A phenylalanine on one strand of the target, a NUDIX domain-containing protein from Chloroflexota, met both the first and fifth helices of a 94-residue minibinder. Other aromatic residues and a group of basic side chains lay nearby. All structures and effects on binding were computed, not measured.

Target sequence: MALKQYDSAGGVVIDDRGRMLLLDRPTRREVRLPKGHVDPGETPEETALRETREESGYADLEIIADLGAQVVKFTFQGDDFVRTEHYFLMRLLSDRTIPRTRKDEAQFSPVWAPLEEAVQRLTFEAEQQFAQRAIDAYHKIKAQRTP

Starting binder sequence: GDEENQLDAQDDFFGLIEDYDDDDNINIDDFIEDLKEYLGGGDEDAQKLIKAARKESKTVKQFLVALKNSMDSSDFPFQLGQFLRVQKVKRRQQ

The starting design served as the first lead. In its helix 1, E4 touched target F124, L7 touched R28, and D11 paired with R25 and R28; in helix 5, F78 rested on K4, Y6 and F81. Predicted affinity fell sharply with E4Q+L7P+D11P+F78Y. No reliable binding arrangement emerged, probably because the prolines disrupted helix 1.

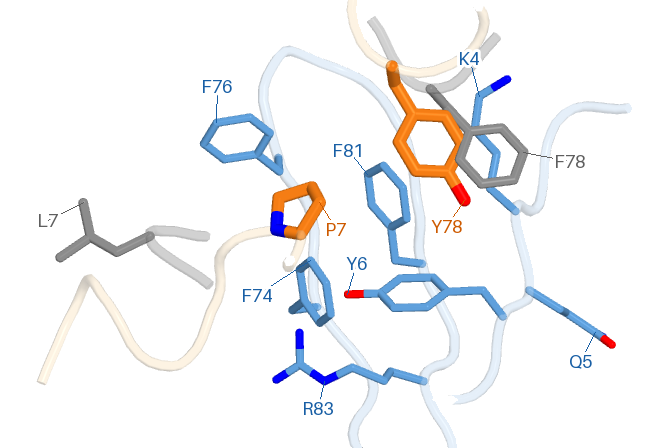
F78Y and L7P near target Y6, F74 and F81, with old side chains gray, new ones orange and target residues blue. Dashes in these pictures mark polar contacts in a single prediction; a bond that most other predictions lack is treated as absent in the text.

L7K+D19P+M71V+R85T altered L7, a loop methionine near target Q77, and residues salt-bridged to target K103 and D39. A large predicted loss followed. P19 lost K103, and T85 touched P40 without arginine's bonds to H37 and D39; either change may have contributed.

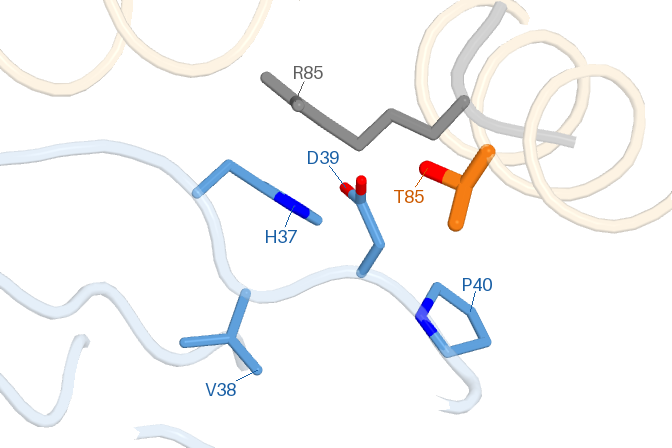
R85T beside target H37, D39 and P40.

D72E+F78I+R85N changed a loop residue near target Q77, the ring on Y6 and the arginine on D39. Predicted affinity decreased. I78 no longer reached target K4, and N85 offered D39 a hydrogen bond, plausibly a poor substitute for a salt bridge.

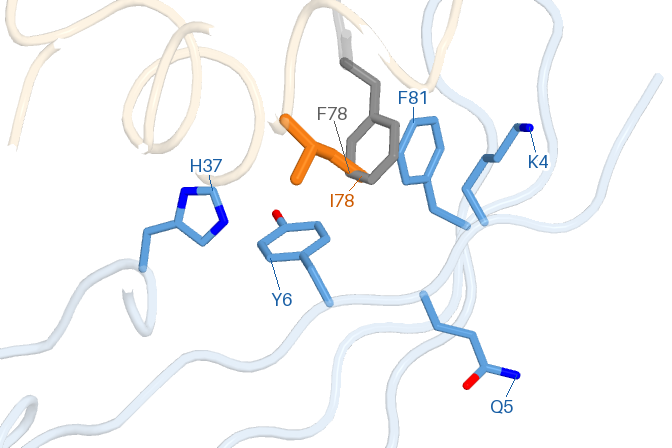
F78I beside target K4, Y6 and F81.

Q6K+D8F+D19Q replaced the partners of target T75, the R28/R32/K35/R83 cluster and K103, respectively. The predicted loss was large, and the complex could not be modelled confidently. A phenyl ring likely suited the basic cluster poorly.

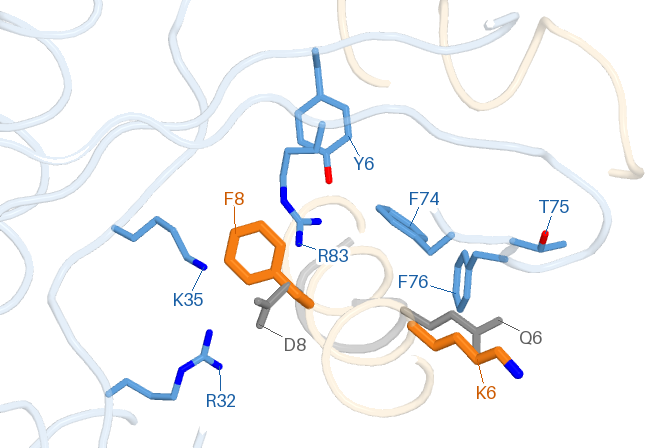
D8F and Q6K among target R32, K35, T75 and R83.

E4Q+E18D+M71A+D75S changed residues beside target F124, K103 and Q77, plus an aspartate that paired with K4 but lay near D79. Predicted affinity increased, making this variant the current lead. Q4 and D18 kept their predecessors' contacts, while S75 only grazed K4 and D79. Relief of repulsion from D79 may have outweighed the lost salt bridges to K4 and, from binder D19, to K103.

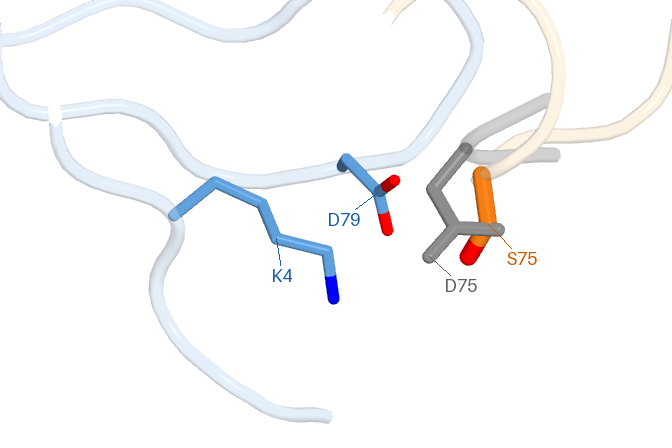
D75S beside target K4 and D79.

At the start of helix 1, D2E+Q4A replaced one residue contacting target F74 and T75 and another on F124. Predicted affinity was essentially unchanged, and the lead was retained. These contacts all survived, suggesting tolerance of different side-chain lengths.

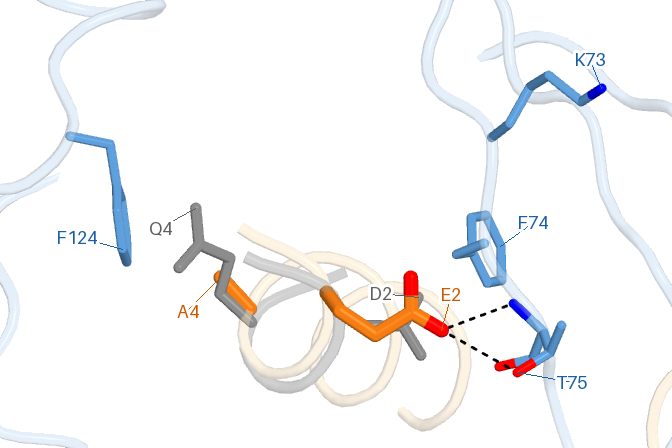
D2E and Q4A near target F74, T75 and F124.

In Q6E+F13H+S74A+V86I, the replaced residues had touched target T75, the Y6/F76/F81 aromatic patch, G78 and, faintly, P40. The result was a predicted loss. E6 lacked the hydrogen bonds to T75, and H13, though still on the patch, may have been too polar for it.

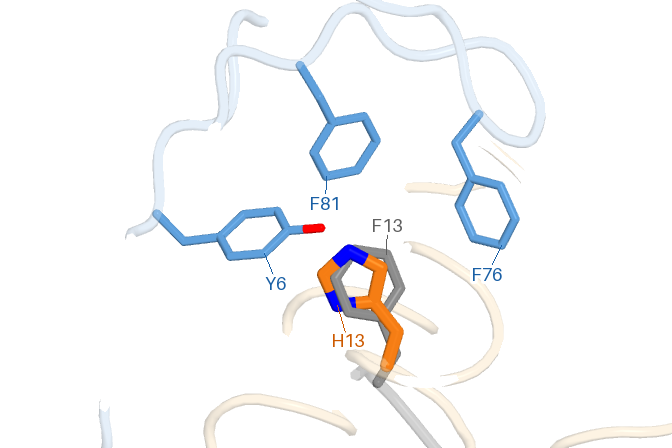
F13H against target Y6, F76 and F81.

L39I+S74G+P77H combined a helix 2 position outside the interface with helix 5 residues on target G78 and F76. A predicted gain made it the current lead. G74 formed backbone hydrogen bonds with target Q77 and D79, and H77 bonded to Q77. Glycine's flexibility may have let the backbones fit together.

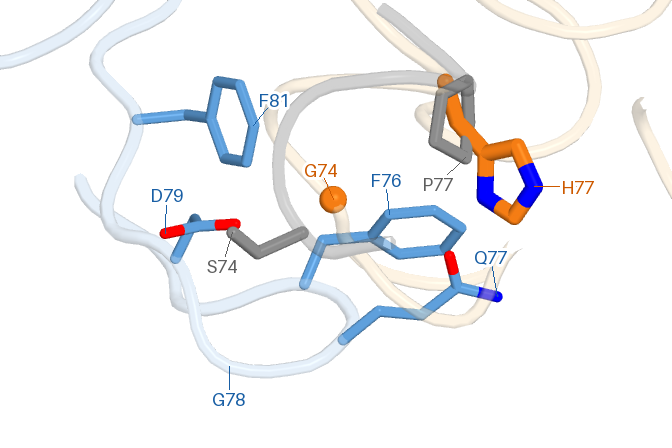
S74G and P77H beside target F76, Q77 and D79.

Q10E+H77A replaced a glutamine lying on target F76 and the histidine bonded to Q77. Predicted affinity rose, and both mutations were carried forward. Each new residue made only glancing contact, while binder D21 gained a salt bridge to target R102. The local contacts did not readily explain the gain.

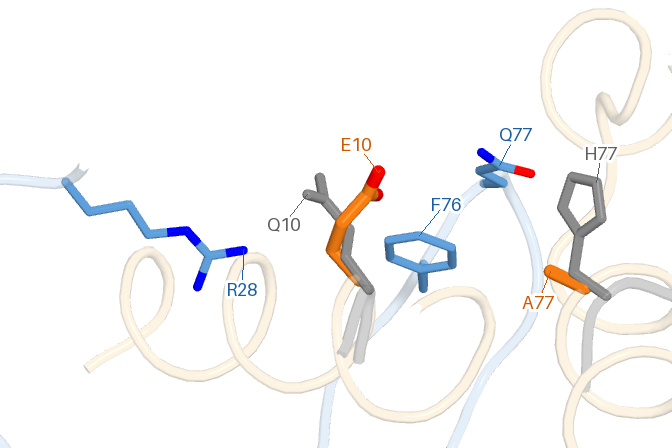
Q10E and H77A near target R28, F76 and Q77.

N5E+F14N changed an asparagine that touched target V72 and F74 and bonded to R83, along with a ring on F76. Predicted affinity dropped. E5 kept similar neighbors, but N14 and binder A9 both lost F76, suggesting poorer coverage of the aromatic surface.

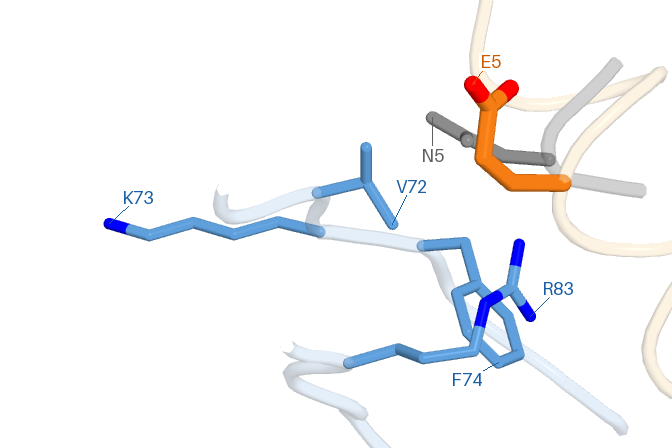
N5E among target V72, F74 and R83.

The partners of target F124, H37 and D39 were exchanged in Q4V+Q82E+K88I. Predicted affinity held level, so the lead stood. V4 and E82 preserved their contacts, whereas I88 lost the D39 salt bridge, which therefore seemed dispensable.

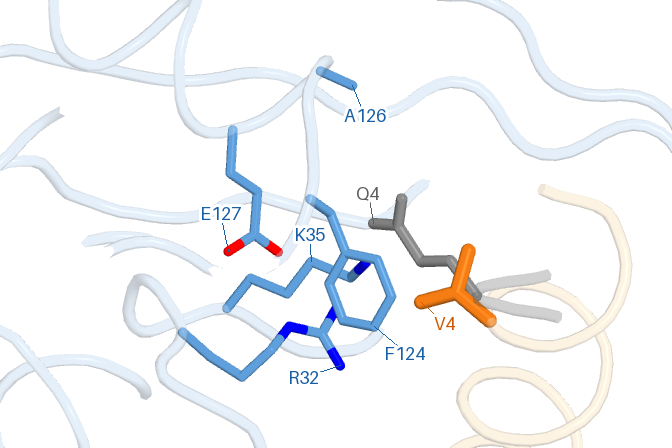
Q4V near target R32, F124 and E127.

Q4E+E10Q restored two starting residues, replacing a glutamine on target F124 and a glutamate brushing R28 and F76. Neither predicted affinity nor the lead changed appreciably. Q10 regained F76, and E4 paired with target R32 but approached E127, possibly offsetting attraction with repulsion.

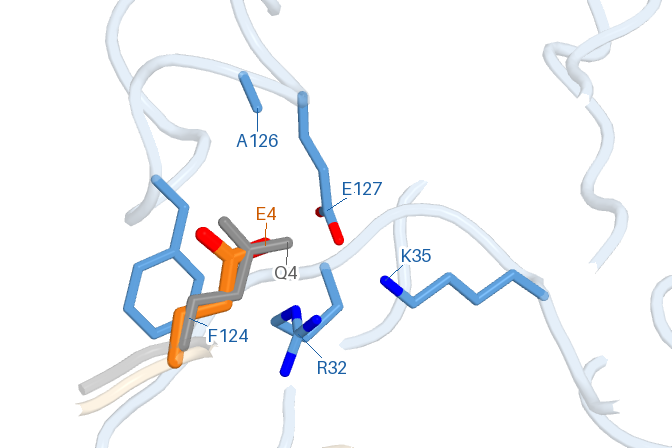
Q4E among target R32, F124 and E127.

A9W+Q82T+R85H enlarged an alanine lying against target F74 and F76 and altered the partners of H37 and D39. This brought a predicted loss. W9 additionally reached target F81, but binder D12 lost its R83 salt bridge and F13 lost F76, as though the indole had displaced helix 1. T82 also lost H37, and H85 held D39 by only a hydrogen bond.

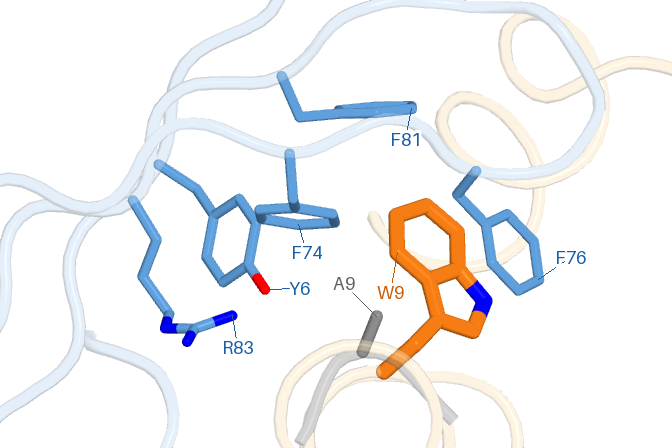
A9W among target F74, F76 and F81.

A71E+R85Y+V89L replaced the arginine paired with target D39 and two residues skimming Q77 and P40. Predicted affinity declined. L89 settled against P40 and Y85 against H37 and D39, but this packing apparently could not replace the charge pair.

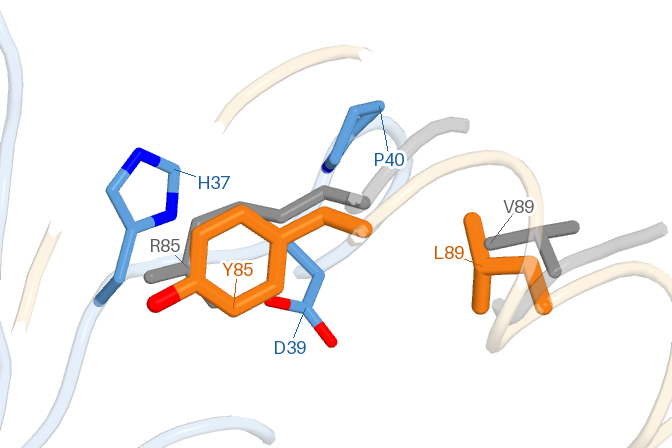
R85Y and V89L beside target H37, D39 and P40.

F14M+K88Y exchanged the ring on target F76 and the lysine paired with D39. A predicted loss resulted. Y88 bonded to target E54 instead, and M14 made no lasting contact. Because an earlier variant had tolerated losing K88, removal of the ring was the likelier cause.

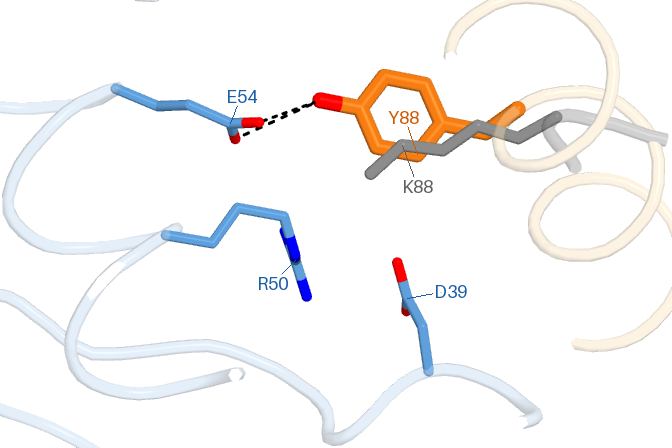
K88Y near target D39, R50 and E54.

L7M+D12A+A77G+K88E removed an aspartate bonded to target Y6 and R83 and changed residues beside R28, F76 and D39. Predicted affinity decreased steeply. M7 retained R28, but A12 touched Y6 and H37 without either polar bond, and G77 and E88 made no stable contact. Losing the D12 carboxylate plausibly mattered, although an acid near target D39 may also have hurt.

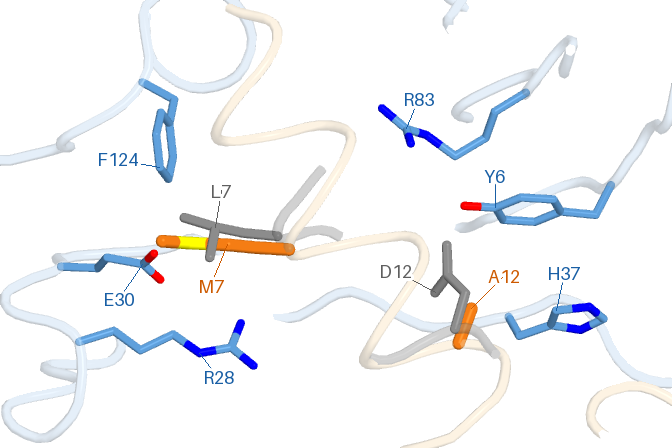
D12A and L7M near target Y6, R28 and R83.

Q6S+D8A+E10A shortened the residues bonded to target T75, paired with R32, K35 and R83, and brushing F76. Predicted affinity fell. A10 rested on F76, but S6 lost the hydrogen bond and A8 the salt bridges, probably leaving the basic cluster without its countercharge.

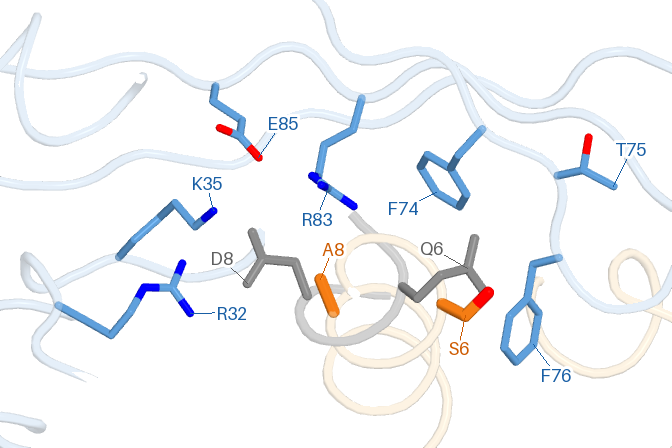
D8A and Q6S among target R32, K35, T75 and R83.

The best design overall was the lead established by Q10E+H77A. It carried E4Q+Q10E+E18D+L39I+M71A+S74G+D75S+P77A relative to the start, with a large predicted gain and a confidently modelled interface.

Final binder sequence: GDEQNQLDAEDDFFGLIDDYDDDDNINIDDFIEDLKEYIGGGDEDAQKLIKAARKESKTVKQFLVALKNSADSGSFAFQLGQFLRVQKVKRRQQ

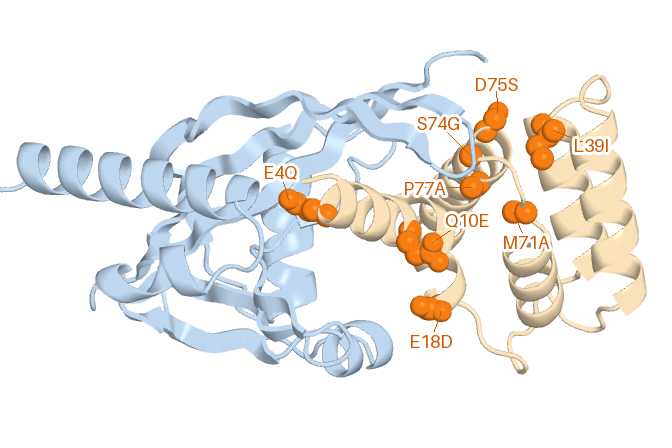
The final complex, with the target pale blue, the binder pale orange and side chains differing from the start as orange spheres.

The predictions favored a helix 1 that matched both the charge and the aromatic surface of this target, although combined mutations left individual contributions uncertain. Acidic binder residues met basic ones: D8 with target R32, K35 and R83, D11 with R25 and R28, and D12 with R83, also bonding to Y6. A small A9 and aromatic F13 and F14 covered the patch around target F76, while the amides N5 and Q6 bonded to R83 and T75. Binder position 4 accepted varied side chains.

In helix 5, the predictions favored glycine at 74, small neutral residues at 75 and 77, phenylalanine at 78 against target Y6 and F81, and arginine at 85 against H37 and D39. They disfavored variants that put proline in helix 1, added bulk at 9, removed the acids at 8 or 12, or replaced Q6, F13, F14 or R85.